# Fitting a helical minibinder to ribosomal protein bS16

The target is bS16, a protein of the small subunit of the bacterial ribosome.

Target sequence: MLRIRLRRVGLKKQPQYRLVIAENEWPRDGRFLEIVGRYNPRTQPETVEVNEERLYHWLKNGARPTDSVAQLLTKQGTMGRFERVQKGEDLQAVLAEAQTSAETARANTPRRTNPEATALKSKKNLKTGQKKK

Starting binder, 87 residues: QSREEKIEDALIIIGNFIENIFFLRSMLEALLRKREAAEEGGGEDEDEDGDEEEKFTEEDEEDIEDLEEDIMMNIRNIYRVLRKLLQ

Predicted starting complex, target first:
Amino acid sequence: MLRIRLRRVGLKKQPQYRLVIAENEWPRDGRFLEIVGRYNPRTQPETVEVNEERLYHWLKNGARPTDSVAQLLTKQGTMGRFERVQKGEDLQAVLAEAQTSAETARANTPRRTNPEATALKSKKNLKTGQKKK
Amino acid sequence: QSREEKIEDALIIIGNFIENIFFLRSMLEALLRKREAAEEGGGEDEDEDGDEEEKFTEEDEEDIEDLEEDIMMNIRNIYRVLRKLLQ
């Protein structure tokens, strides 16, 4: 069974975490397949960053969060956004909303988000060669 | 899934491993400088005495070993992703 779990990185007295994809039976300090986020409980406020597009991929493929990851993802609104995508909302629009929400929280160094980029949602009619990602 | 989509996904996955490697390397370099300073400061009075919390400890050495193994594991994961693309 695939899990989404916390993997400790950093110093023993100053732990930070990565959200990783791993098999349930693999050791927590052992092998893992992918990094899909990071969690630093030592910042004020604590830092949670999620690569939501990669996370959605694994959730669709049956990866199950541990209880601790589930709490983080619910607090970030990530699980709610995933359910909206599963119900048919446009992926790029939901991802843009996630980016805006993260910036409003100002959990890290503020980033200037190009509002035009975030306002560009479903654009099946957009051809290649338009704005970059 | 098209070939181009597979390549794009692989680049994102590899980018996340590379970012983690840079983080781990930054921490490793800080510990290595701490170890070097401890070896030089053994007879030095400048940063001597009651600052034993800044001493290089056995726990620091364990952290160095763990960081080195973690860096190698991220590198192996990059290789795994690349091998999958070549299949």

The site on the target spans strands bearing Arg7, Val9, Gln16, Arg18 and Leu33 to Ile35, loops bearing Gly10 to Lys13, Asp29 to Phe32 and Asn51, and a helix bearing Arg54. The binder lays two helices across this mixture of positive charges and hydrophobic patches. Every structure here is predicted, and every binding outcome is computed from those structures rather than measured.

## 1. Histidine in place of Asn20

Asn20, on the binder's first helix, hydrogen-bonds to target Arg18 and rests against it and Ile35. Is it true, as a colleague thinks, that histidine here weakens predicted binding?

Yes, by a wide margin, and the mutant has no reliable bound pose. The bulkier ring may fit poorly beside Arg18. The starting design remains the running best.

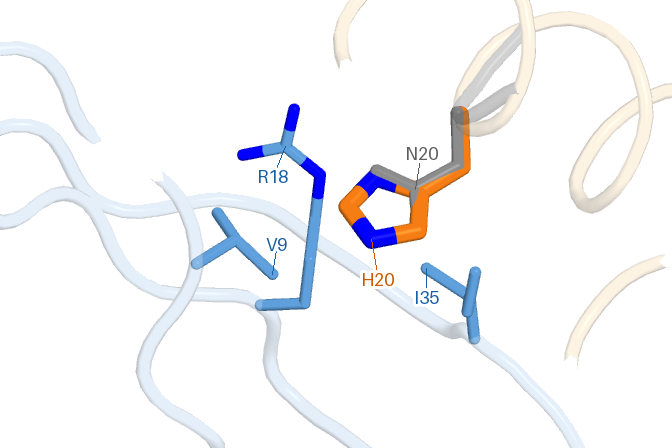
Histidine (orange) in place of binder Asn20 (gray), with target Val9, Arg18 and Ile35 (blue). Dashes in these pictures mark polar contacts in a single prediction; the text counts only contacts that most of the models share.

## 2. Leucine in place of Phe17

Phe17, on the binder's first helix, lies against target Phe32, Glu34 and Ile35. How does leucine here change predicted affinity?

It probably lowers it, and the mutation is dropped. Leucine keeps Phe32 and Ile35 but loses Glu34. The binder shifts, gaining salt bridges from its Glu19 to target Arg38 and from its Asp66 to target Arg8, but these apparently cannot replace the broad face of the ring.

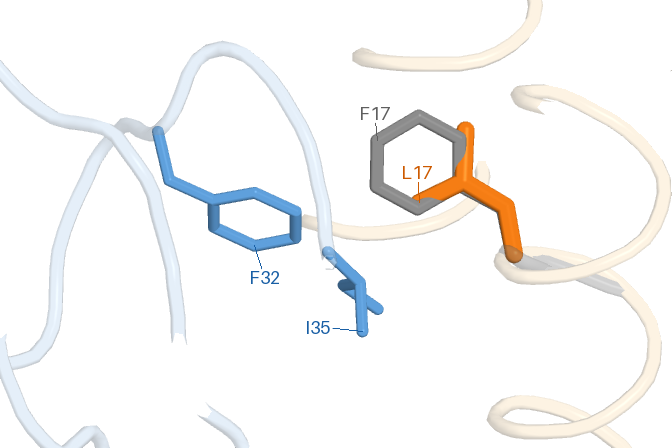
Leucine in place of binder Phe17, with target Phe32 and Ile35.

## 3. Tyrosine in place of Ile13, valine in place of Asn20

On the binder's first helix, Ile13 touches target Glu34 and Arg54, while Asn20 hydrogen-bonds to target Arg18. True or false: this double mutant is predicted to outperform the running best?

False. It is predicted to fall far short, with no convincing placement on the target. Valine cannot make the hydrogen bond and tyrosine may crowd its neighbors, so either could be responsible.

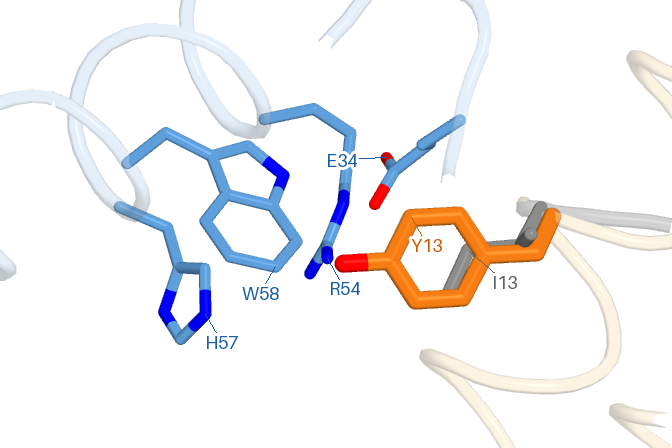
Tyrosine in place of binder Ile13, with target Glu34, Arg54, His57 and Trp58.

## 4. Asparagine in place of Phe17

Binder Phe17 covers target Phe32, Glu34 and Ile35. At your best estimate, does asparagine here strengthen, weaken or preserve binding?

It weakens it greatly, by this prediction, and no dependable complex emerges. A small polar amide is probably a poor cover for the hydrophobic Phe32 and Ile35.

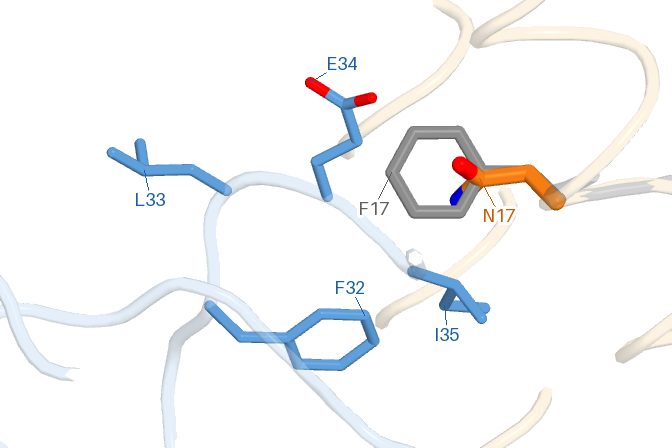
Asparagine in place of binder Phe17, with target Phe32, Leu33, Glu34 and Ile35.

## 5. Methionine in place of Ala30

Ala30, farther along the binder's first helix, makes no lasting contact with the target. A colleague expects a methionine mutant to bind more poorly than the running best. Do you agree?

No, it is predicted to bind more strongly, and it becomes the running best. Methionine just grazes target Leu11. It may extend the hydrophobic contact there, though so light a touch hardly explains the gain.

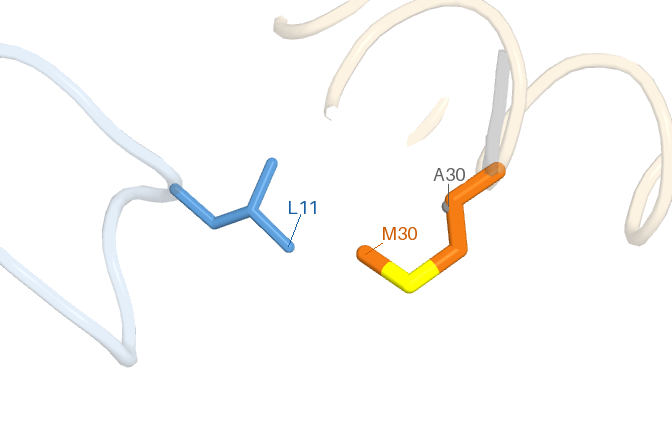
Methionine in place of binder Ala30, with target Leu11.

## 6. Leucine in place of Phe23

Phe23, on the binder's first helix, sits against target Val9, Gly10 and Gln16. What does leucine here do to predicted affinity?

It lowers it sharply, leaving the binder's position uncertain. Glycine has no side chain, so a flat ring can lie close to the backbone at Gly10, a fit that branched leucine probably cannot copy.

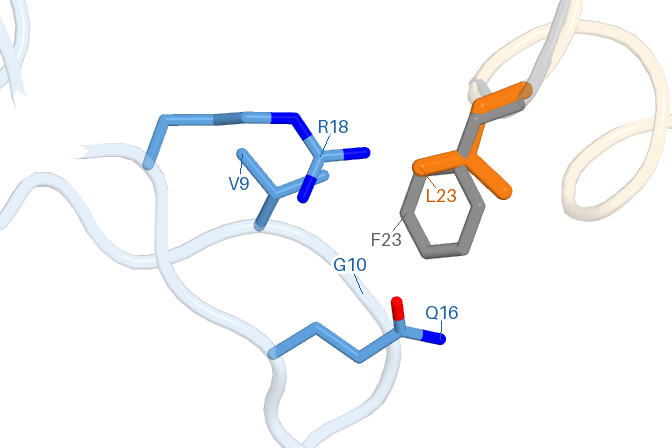
Leucine in place of binder Phe23, with target Val9, Gly10, Gln16 and Arg18.

## 7. Glutamine in place of Phe17

In the running best, binder Phe17 touches target Phe32 and Ile35. True or false: glutamine here would improve predicted binding?

False. Computed binding is far poorer, with no trustworthy pose. Glutamine reaches farther than asparagine yet also fares badly, suggesting that length cannot substitute for nonpolar surface.

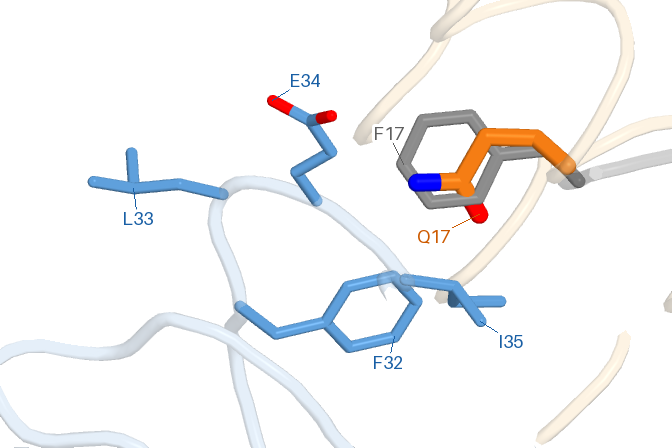
Glutamine in place of binder Phe17, with target Phe32, Leu33, Glu34 and Ile35.

## 8. Isoleucine in place of Phe17, tryptophan in place of Glu19

Binder Phe17 rests on target Phe32 and Ile35, while Glu19, on the same binder helix, has no regular target partner. Would you estimate that these mutations strengthen, weaken or preserve binding?

They weaken predicted binding severely, and no clear pose results. Isoleucine may underfill the ring's space, and tryptophan adds bulk while removing a negative charge near a basic surface. The two effects cannot be separated.

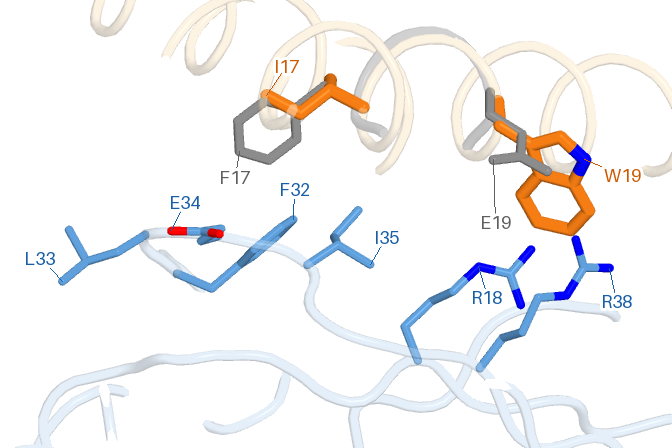
Isoleucine and tryptophan in place of binder Phe17 and Glu19, with target Arg18, Phe32 to Ile35, and Arg38.

## 9. Tyrosine in place of Arg80

Arg80, on the binder's second helix, leans on target Leu33 and hydrogen-bonds to its backbone. Is a colleague justified in expecting poorer binding with tyrosine here?

Yes, predicted binding is much poorer, and the binder cannot be placed reliably. A stiff ring probably cannot reach the backbone as the long, flexible arginine does.

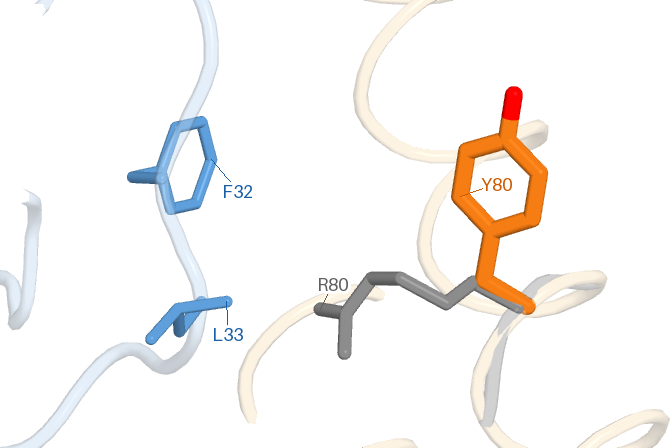
Tyrosine in place of binder Arg80, with target Phe32 and Leu33.

## 10. Leucine in place of Asp9, tyrosine in place of Phe17

On the binder's first helix, Asp9 forms a salt bridge with target Arg54, and Phe17 meets target Phe32 and Ile35. How does this pair of mutations change modelled affinity?

It lowers it greatly, with no credible bound arrangement. Leucine gives up the charge pair, and tyrosine may push a hydroxyl into a snug contact, but neither can be blamed alone.

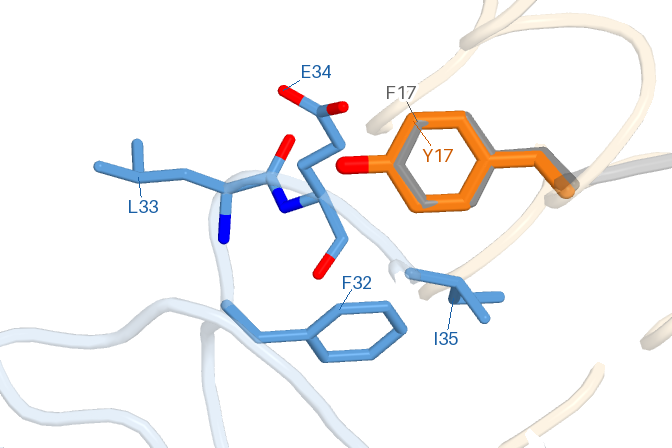
Tyrosine in place of binder Phe17, with target Phe32, Leu33, Glu34 and Ile35.

## 11. Histidine in place of Leu24

Leu24, on the binder's first helix, only brushes target Val9. True or false: the histidine mutant is predicted to bind better than the running best?

False. It is predicted to do far worse and lacks a reliable pose. That faint contact does not explain the loss; perhaps histidine disturbs the packing between the binder's own helices.

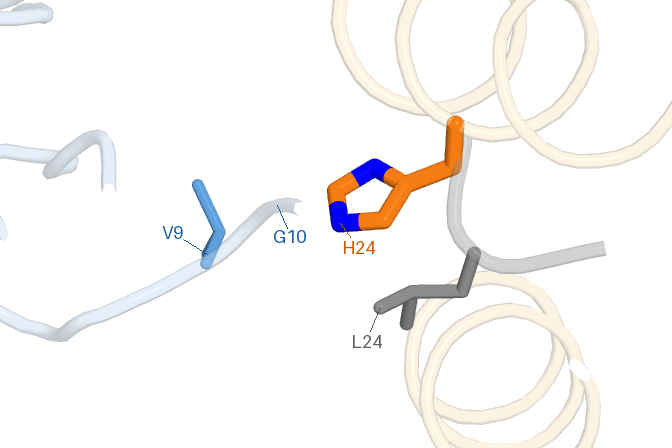
Histidine in place of binder Leu24, with target Val9 and Gly10.

## 12. Leucine in place of Met73

Met73, on the binder's second helix, lies against target Gly30. At your best estimate, does leucine here strengthen, weaken or preserve binding?

It strengthens it, by this prediction, and Leu73 joins Met30 in the running best. Leucine keeps the contact with target Gly30 and adds Arg31. Its more compact, less flexible side chain may settle more readily against this loop.

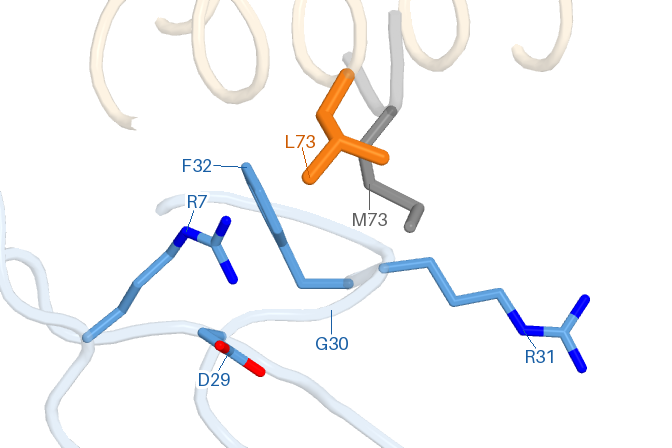
Leucine in place of binder Met73, with target Arg7 and Asp29 to Phe32.

## 13. Aspartate in place of Glu59

Glu59, on the binder's second helix, lies along target Lys12 and Lys13. A colleague thinks aspartate here weakens binding. Does the prediction agree?

Yes, the predicted loss is large. Aspartate reaches only Lys12, and the pose moves. Binder Asp63 and Asp66 lose their salt bridges to target Lys12, and binder Phe23 leaves target Gly10. New packing of binder Glu62 against target Lys12 and a salt bridge from binder Asp63 to target Arg8 do not make up for this. Since the charge is unchanged, reach probably matters.

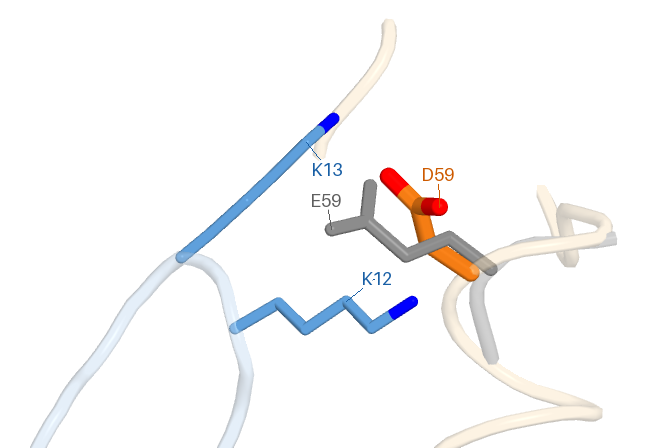
Aspartate in place of binder Glu59, with target Lys12 and Lys13.

## 14. Glycine in place of Asn16, glutamate in place of Asn20

On the binder's first helix, Asn16 hydrogen-bonds to the backbone of target Ile35, while Asn20 touches Ile35 and hydrogen-bonds to target Arg18. How do these mutations change predicted affinity?

They probably raise it, and both enter the running best. In a shifted pose, glycine only skims Ile35, while glutamate lies against Arg18 and Ile35 and forms a salt bridge with Arg18. That charge pair may outweigh the lost backbone bond, but glycine may also let the helix resettle, so neither earns sole credit.

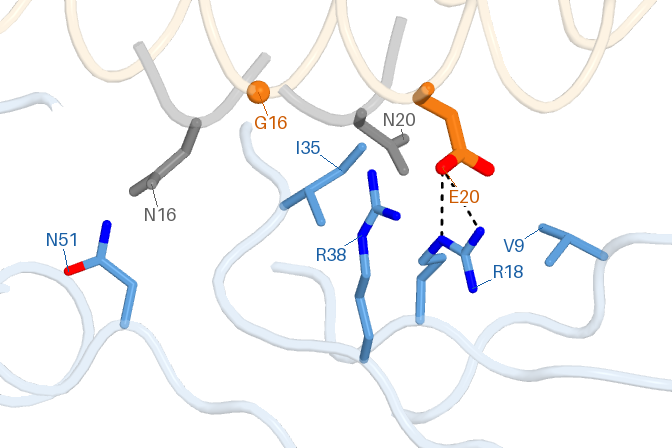
Glycine and glutamate in place of binder Asn16 and Asn20, with target Val9, Arg18, Ile35, Arg38 and Asn51.

## 15. Threonine in place of Phe17, alanine in place of Leu24

Binder Phe17 now spans target Phe32 through Ile35, while binder Leu24 has no persistent target contact. True or false: this mutant would surpass the running best in predicted binding?

False, it is predicted to underperform. Neither new residue holds a target contact. The binder shifts: its Leu73 meets target Gly30, and its Asn77 hydrogen-bonds to the backbone of target Leu33. Meanwhile its Ile13, Leu31 and Asp63 lose, respectively, packing with target Arg54, packing with Leu11 and a salt bridge with Lys12. Losing the ring is a plausible cause, though alanine may contribute.

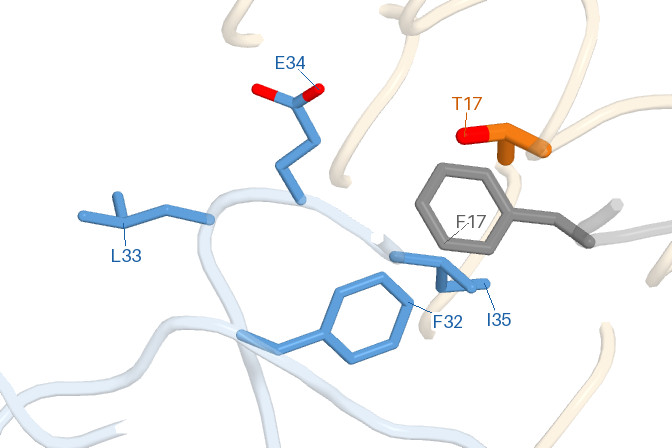
Threonine in place of binder Phe17, with target Phe32, Leu33, Glu34 and Ile35.

## 16. Asparagine in place of Ile12

Ile12, on the binder's first helix, rests against target Arg54. Would you estimate that asparagine here strengthens, weakens or preserves binding?

It roughly preserves it, by this prediction, and the running best keeps Ile12. Asparagine finds no stable partner, the pose shifts, and binder Asp9 loses its salt bridge with target Arg54. The tie suggests that these contacts contribute little.

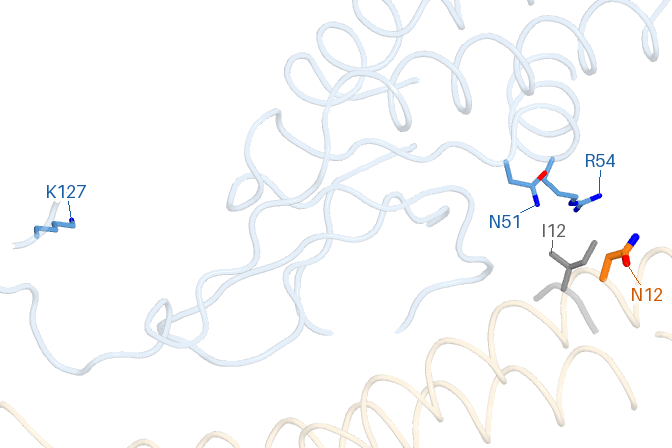
Asparagine in place of binder Ile12, with target Asn51, Arg54 and Lys127.

## What bS16 wants from a binder

The overall best is mutant 14, carrying Gly16, Glu20, Met30 and Leu73. It is predicted to bind far better than the starting design, with a confidently modelled interface.

Final sequence: QSREEKIEDALIIIGGFIEEIFFLRSMLEMLLRKREAAEEGGGEDEDEDGDEEEKFTEEDEEDIEDLEEDIMLNIRNIYRVLRKLLQ

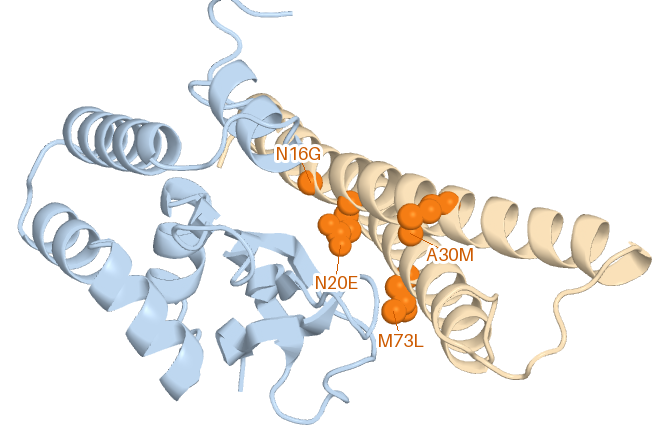
The final complex, with the target pale blue, the binder pale orange and side chains that differ from the start as orange spheres.

On the binder's first helix, the predictions favor phenylalanine at 17, over target Phe32 to Ile35, and at 23, over target Val9 and Gly10. They favor glutamate at 20 facing target Arg18, tested only alongside glycine at 16, and hydrophobic residues at 27, 30 and 31 near target Leu11. Position 12 appears more forgiving.

On the second helix, the favored design sets acidic side chains against the target's basic ones: binder Glu59, Glu62, Asp63 and Asp66 around target Lys12, and binder Asp70 at target Arg7. Leucine suits position 73 beside target Arg31, while binder Asn77 and Arg80 hydrogen-bond to the target backbone at Phe32 and Leu33.

The predictions argue against smaller or more polar replacements for binder Phe17, leucine at 23, histidine at 20 or 24, tyrosine at 80, and shortening Glu59 to aspartate. Keeping a residue's charge or hydrophobicity appears insufficient at this site, where shape and reach also seem to count.